A glutamate projects from a helix beside a strip of hydrophobic side chains, marking the binding site on this target, a transcriptional regulator LmrA/YxaF-like C-terminal domain-containing protein from Mycobacteriaceae.

Target sequence: MLLGRGRPVRRLQRYFAVIADEHERHTFMRGCLIGNLALEVSATSASVHEKLRGIVCAWEHELAAVFTEGTPQRRREVAGLIIEAWEGAVLRARIDRTRAPYDRFSRITLPQLVGLVGTS

Starting minibinder, 80 residues: DLEDIIKLLWLALKDRKKEGKTPEEIKEVLKRLLNGRIEDEDELDAIIKSVLEDEDENDKDGSSMPESVFRILKKRLKGQ

Predicted complex (target, then binder):
């Protein structure tokens, strides 16, 4: 949930920290349900793929709505990059069984990606 | 939305059934999706039994999912 006020980077940091805290409570073993589904969905069912795409698109739109700068297209593009980087952090945290990938995402990756919204 | 994710999980298991996967293979898919979120083997087996017994081959939105399966998944995935 992207509730709250403040600069986009701070709102996104709080949002992802809640998720990272949940993953830490379960020793990082559980991963992201969306990411797990993406790996298991059969190429033979267009309806399952379209439903997953819709869920990810909705998530992307929620993240993009945090931005106050940039074109709508740029906002969506950067939101997509954030999702991609987040899923990479989730994968790495499962491998390493530590919070470090999430902390690095929050401290380094996320501010850099947010900075891309205002550049054209 | 948790309900959309639960419905998608159900459809993904049905998809493996349509591919001719064995009950054991479908259970392994379920375990990989959940990755420890359900440790109760009876609950896992109940979900698989429901997938195998479901005869709706044209469900596109997860409406064929039995309420008992939905309750198990919602209980175990809440807060995830």

Every structure and effect on binding described here comes from computation, not experiment. Each variant is made from and compared with the working design, the best binder so far.

## Variant 1: G79K

Binder Gly79, near the C terminus, grazes target Glu22. Is this binder improved by G79K?

Prediction: It appears not; little changes. The lysine finds no lasting partner, probably explaining the indifference, and Gly79 stays.

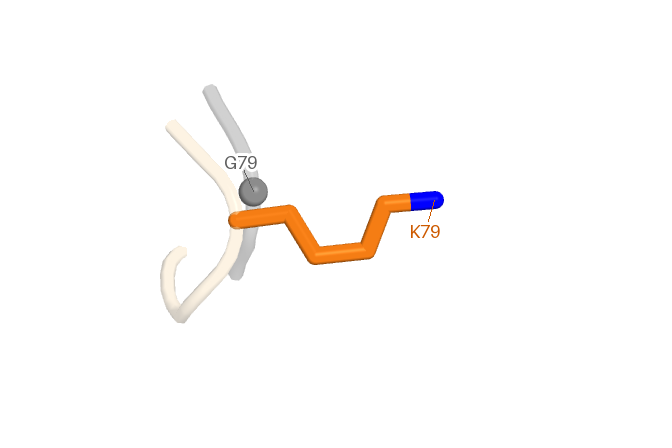
G79K, with no target residue near enough to draw; close-ups show old side chains in gray, new ones in orange and target residues in blue. Throughout, dashed lines are the polar contacts of just the one model drawn; the discussion ignores those that don't recur across predictions.

## Variant 2: R37G

Binder Arg37, in a loop, hydrogen-bonds to the backbone of target Arg30 and Gly31 and rests against Arg30 and Leu33. Does R37G make the design bind better?

Prediction: No, binding stays about the same. Glycine only brushes target Arg30, suggesting that the arginine's contacts bring little net benefit. The substitution is set aside.

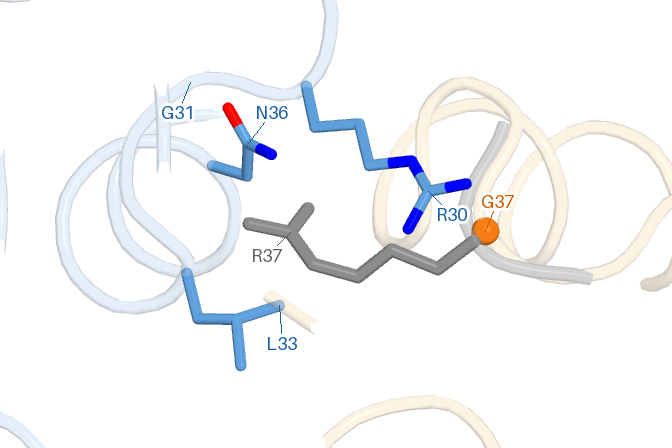
R37G beside target Arg30, Gly31 and Leu33.

## Variant 3: N35H

Binder Asn35, in the same loop, touches target Arg30 and hydrogen-bonds to the backbone of Met29. Does N35H favour or disfavour binding?

Prediction: It does neither, and Asn35 stays. Histidine lies against target Arg30 and Arg94, and binder Gly36 gains a hydrogen bond. Losing the Met29 bond and binder Arg16's salt bridge to target Glu40 may offset these gains.

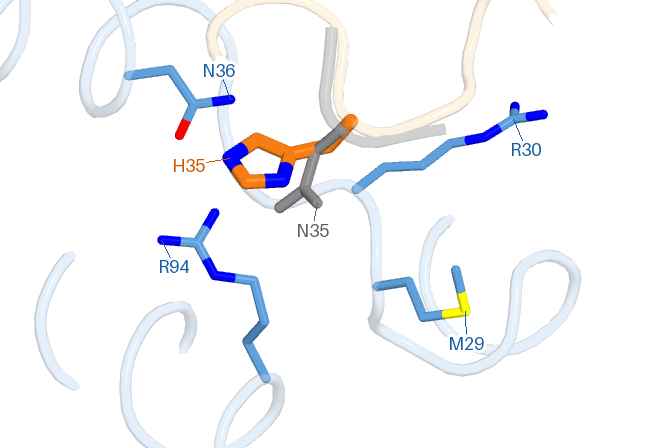
N35H beside target Met29, Arg30 and Arg94.

## Variant 4: E19I/R32H

Binder Glu19, in helix 1, skims target Thr44, while binder Arg32, in helix 2, forms a salt bridge with target Glu40. True or false: E19I/R32H strengthens binding?

Prediction: False; binding weakens, and the pair is dropped. The complex cannot be modelled reliably. A short, mostly neutral histidine would probably lose the salt bridge, but either substitution could be responsible.

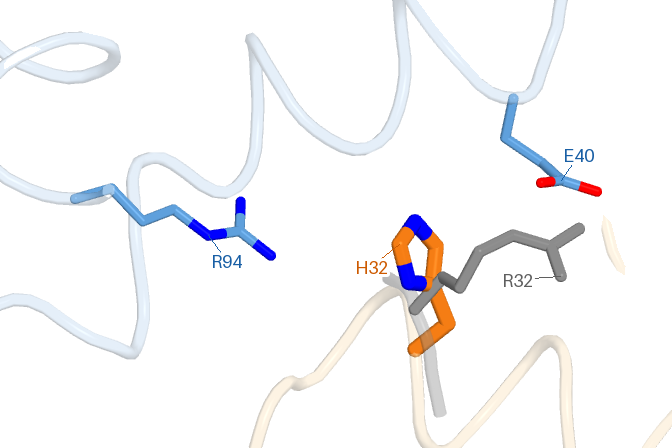
R32H beside target Glu40 and Arg94.

## Variant 5: K60E

Binder Lys60, in a loop, leans on target Ser47. Is this binder improved by K60E?

Prediction: It appears not; binding is much the same, and Lys60 stays. The glutamate hydrogen-bonds through its backbone to target Lys51, but charge here seems to matter little.

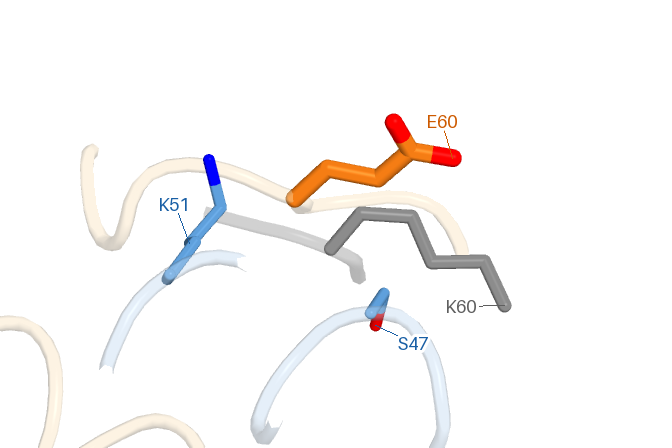
K60E beside target Ser47 and Lys51.

## Variant 6: L33Y/R37Q

Binder Leu33, in helix 2, nestles against target Asn36, Leu37 and Glu40, its backbone hydrogen-bonded to Asn36. Binder Arg37 meets target Arg30, Gly31 and Leu33. Does L33Y/R37Q make the design bind better?

Prediction: No, it binds worse and is discarded. No reliable arrangement emerges. Since position 37 tolerates glycine, the bulky tyrosine is the likelier cause, though it is not tested alone.

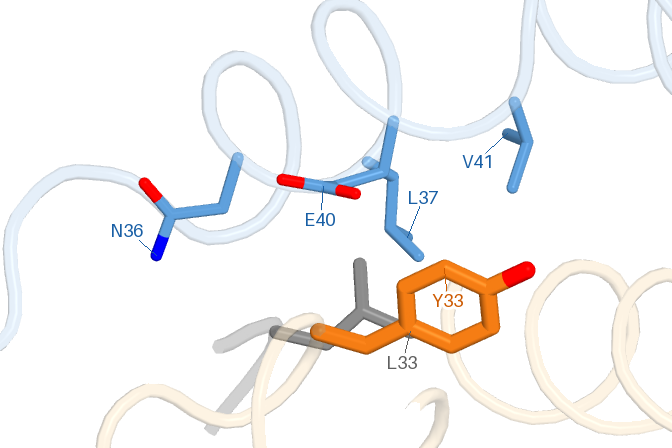
L33Y beside target Asn36, Leu37 and Glu40.

## Variant 7: L8F

Binder Leu8, in helix 1, sits among target Leu37, Val48, Lys51 and Leu52. Does L8F favour or disfavour binding?

Prediction: It strongly disfavours binding and is dropped. The binder's placement becomes uncertain; plausibly, the rigid ring is too large for this space.

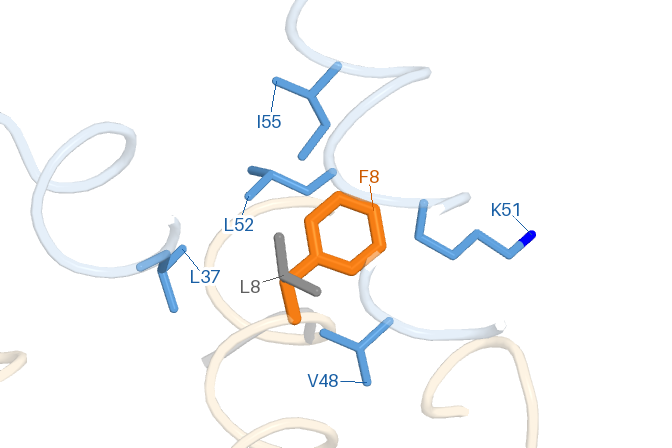
L8F among target Leu37, Val48, Lys51 and Leu52.

## Variant 8: Q80P

The binder's terminal Gln80 touches target Leu33. True or false: Q80P strengthens binding?

Prediction: False; binding is essentially unchanged, and Gln80 stays. Proline settles on target Ile19 and Glu22 instead, apparently an even trade.

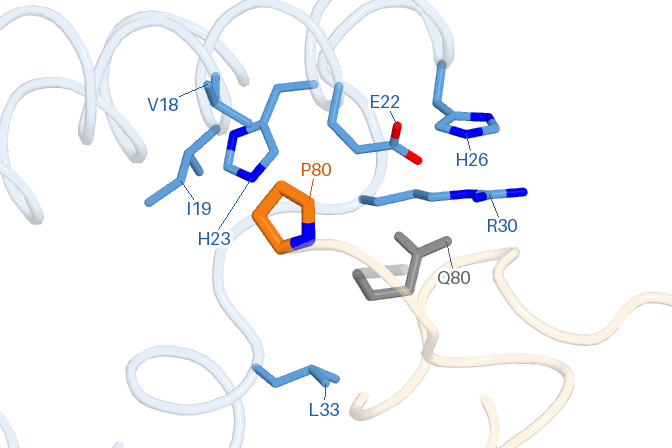
Q80P beside target Ile19, Glu22 and Leu33.

## Variant 9: D15K

Binder Asp15, in helix 1, lightly contacts target Thr44 and Ser45. Is this binder improved by D15K?

Prediction: It appears not; binding worsens, and Asp15 stays. No dependable structure shows why, but the target loop's hydroxyls may suit a short hydrogen-bond acceptor better than a long, positive side chain.

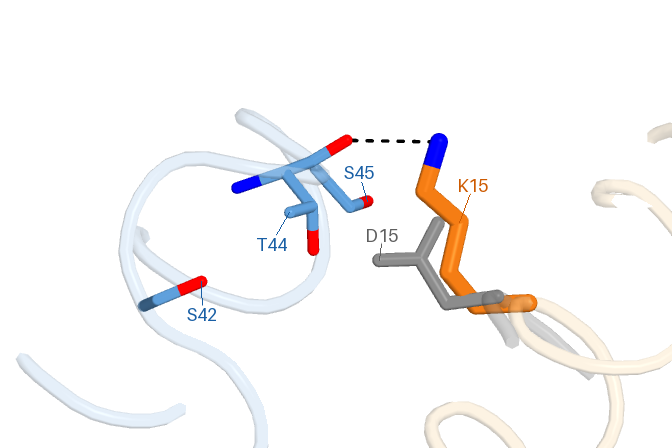
D15K beside target Ser42, Thr44 and Ser45.

## Variant 10: R32M/K60T

Binder Arg32 pairs with target Glu40, and binder Lys60 touches target Ser47. Does R32M/K60T make the design bind better?

Prediction: No, it binds worse, and neither substitution is kept. The geometry is uncertain, but methionine cannot form a salt bridge. Position 60 tolerates charge reversal, so suspicion falls on R32M, without proof.

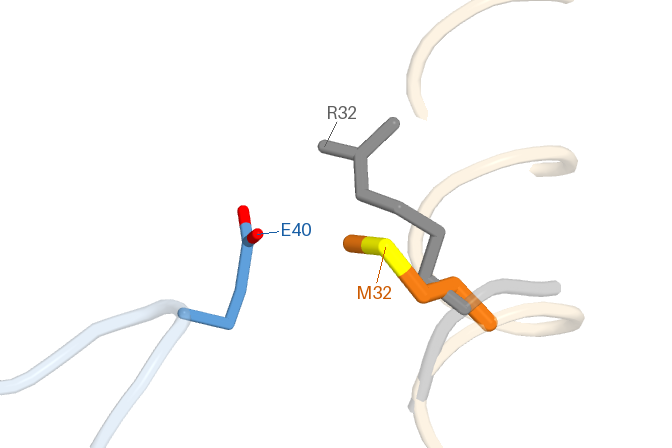
R32M beside target Glu40.

## Variant 11: D1M/R37W

Binder Asp1 has no steady partner, while binder Arg37 contacts target Arg30, Gly31 and Leu33. Does D1M/R37W favour or disfavour binding?

Prediction: It favours binding, and both substitutions enter the working design. Methionine reaches target Ile55 and Trp59; tryptophan covers target Arg30 and Leu33 without the arginine's hydrogen bonds. Binder Ile5, Leu8 and Leu9 also gain contacts. Greater hydrophobic burial probably helps, though neither substitution can be credited alone.

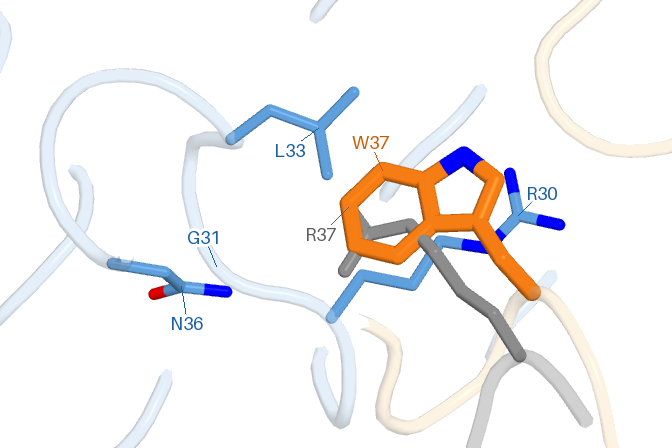
R37W beside target Arg30, Gly31 and Leu33.

## Variant 12: A12L

Binder Ala12, in helix 1, scarcely reaches target Val41 and Val48. True or false: A12L strengthens binding?

Prediction: True, binding improves, and A12L is carried forward. Leucine presses against target Glu40 and Val41, probably filling space that alanine leaves empty.

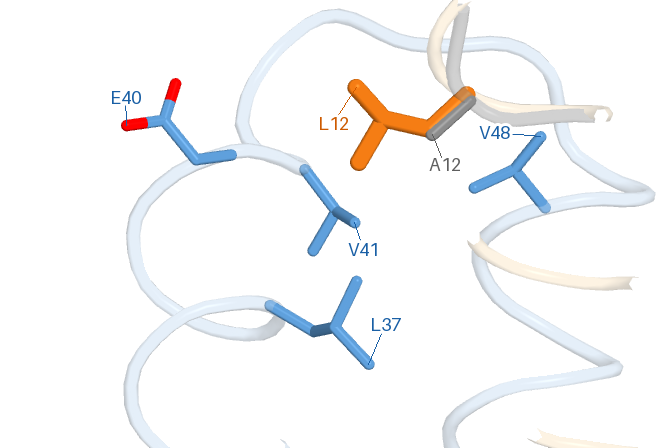
A12L beside target Glu40, Val41 and Val48.

## Variant 13: L11Y

Binder Leu11, in helix 1, grazes target Val48 and Lys51. Is this binder improved by L11Y?

Prediction: It appears not; binding holds level, and Leu11 stays. Tyrosine lies against both residues and hydrogen-bonds to target Ser47. However, binder Leu12 and Arg16 lose interactions with target Glu40, which may cancel the benefit.

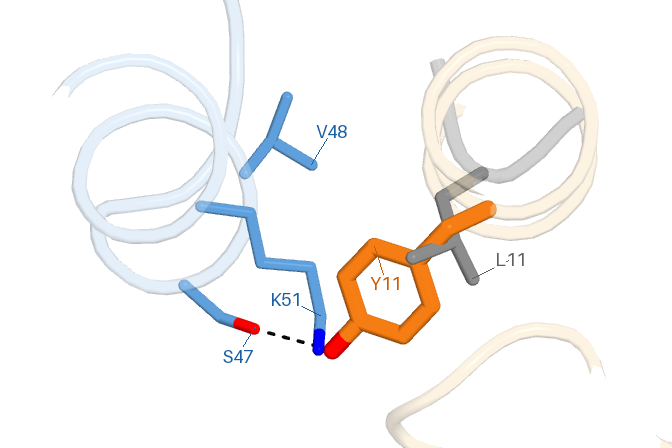
L11Y beside target Ser47, Val48 and Lys51.

## Variant 14: L33Y/N35F

Binder Leu33 contacts target Asn36, Leu37 and Glu40, and binder Asn35 hydrogen-bonds to the backbone of target Met29. Does L33Y/N35F make the design bind better?

Prediction: No, it binds worse and is discarded. Tyrosine loses Asn36, phenylalanine touches Met29 without a hydrogen bond, and binder Leu12 and Arg16 lose their hold on Glu40. Both variants containing L33Y fare worse, suggesting a poor fit for the ring, although neither isolates it.

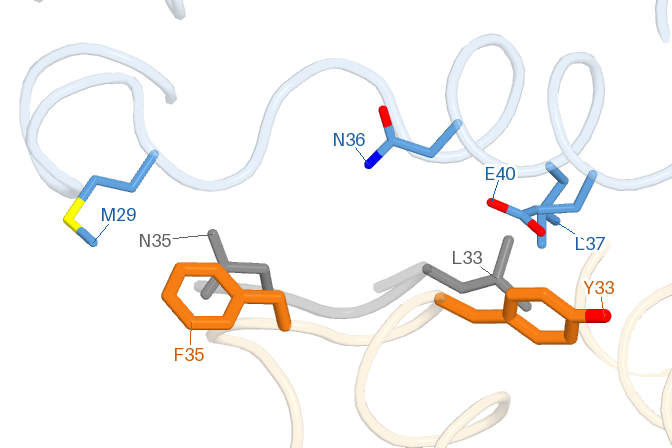
L33Y/N35F beside target Met29, Asn36, Leu37 and Glu40.

## Variant 15: D4A/E19F

In binder helix 1, Asp4 rests on target Ile55, while Glu19 skims target Ala43 and Thr44. Does D4A/E19F favour or disfavour binding?

Prediction: It does neither and is set aside. Alanine still touches Ile55 and phenylalanine finds no stable contact, so little seems gained or lost.

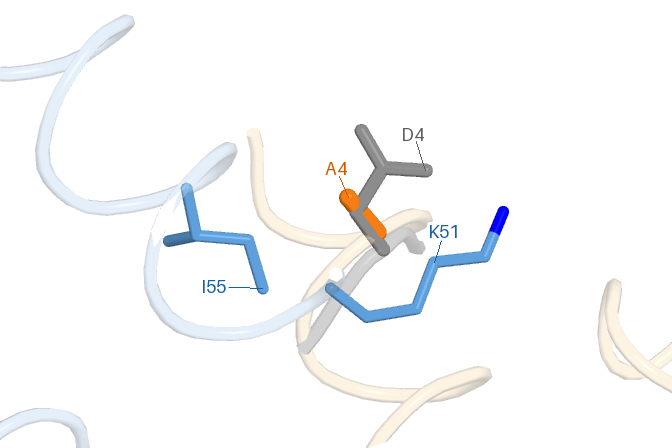
D4A beside target Lys51 and Ile55.

## Variant 16: I5W/W37I

Binder Ile5, in helix 1, touches target Ile55, and binder Trp37 covers target Arg30 and Leu33. True or false: I5W/W37I strengthens binding?

Prediction: False; binding gets much weaker, and the pair is dropped. The new tryptophan contacts target Leu33, Ile34, Leu37, Leu52 and Ile55, while the new isoleucine keeps only Arg30. These contacts do not explain so large a loss; crowding at position 5 or reduced coverage at 37 might.

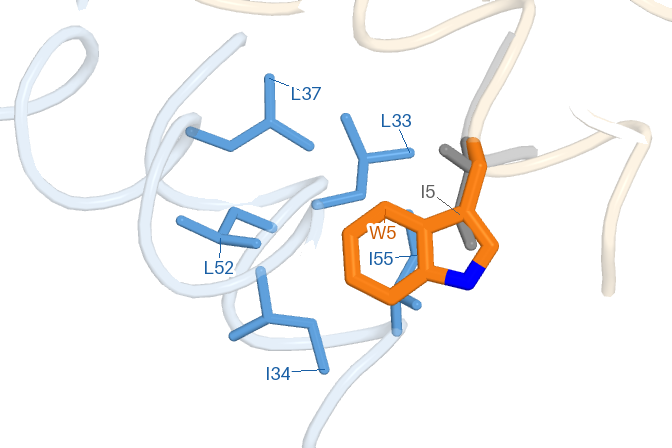
I5W among target Leu33, Ile34, Leu37, Leu52 and Ile55.

## Variant 17: L8A

Binder Leu8 now contacts target Leu37, Val48, Lys51, Leu52 and Ile55. Is this binder improved by L8A?

Prediction: It appears so, and L8A is kept. Alanine retains only Lys51, but binder Lys7 gains that contact too, and binder Leu12 reaches target Val48. A smaller side chain may let the helix seat better, consistent with the heavy penalty for phenylalanine.

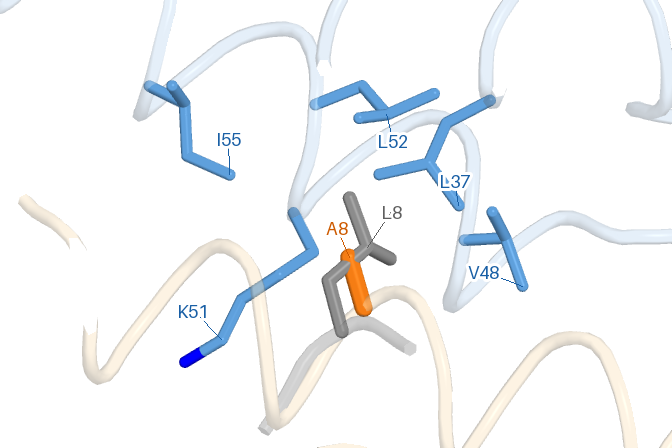
L8A among target Leu37, Val48, Lys51, Leu52 and Ile55.

## What this target wants

The best design carries D1M/L8A/A12L/R37W. It is predicted to bind far better than the start, with a confidently modelled interface.

Final sequence: MLEDIIKALWLLLKDRKKEGKTPEEIKEVLKRLLNGWIEDEDELDAIIKSVLEDEDENDKDGSSMPESVFRILKKRLKGQ

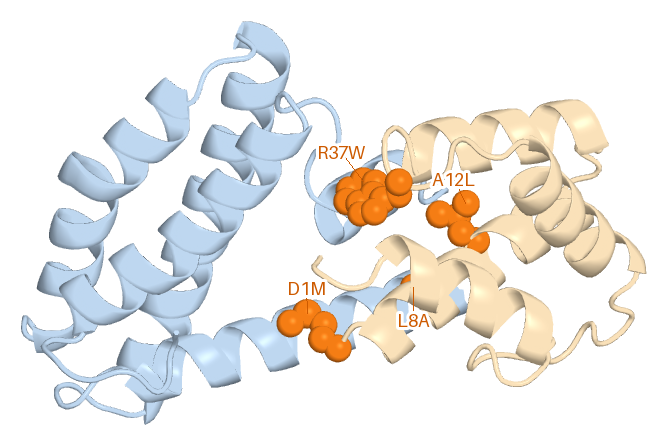
The final complex, with the target pale blue, the binder pale orange and side chains that differ from the start as orange spheres.

The predictions favour a first helix whose nonpolar side chains are sized to the target's hydrophobic strip: a small alanine at 8, a larger leucine at 12 against target Val41 and Val48, and Ile5 against target Leu33, Ile34 and Ile55. They also favour the pairing of binder Met1, on target Ile55, with binder Trp37, over target Arg30 and Leu33.

Around target Glu40, they favour keeping binder Arg32 for its positive charge, Arg16 for its hydrogen bond and Leu33 for its aliphatic fit, although none is varied alone. Binder Asp15, hydrogen-bonded to target Ser45 in the final model, is preferred to lysine. Single substitutions tried at binder positions 11, 35, 60, 79 and 80 make little predicted difference.

The predictions argue against phenylalanine at 8 and lysine at 15 and, less certainly, against tyrosine at 33, losing arginine at 32, and tryptophan at 5 combined with isoleucine at 37. On this surface, fit appears to matter more than added contact.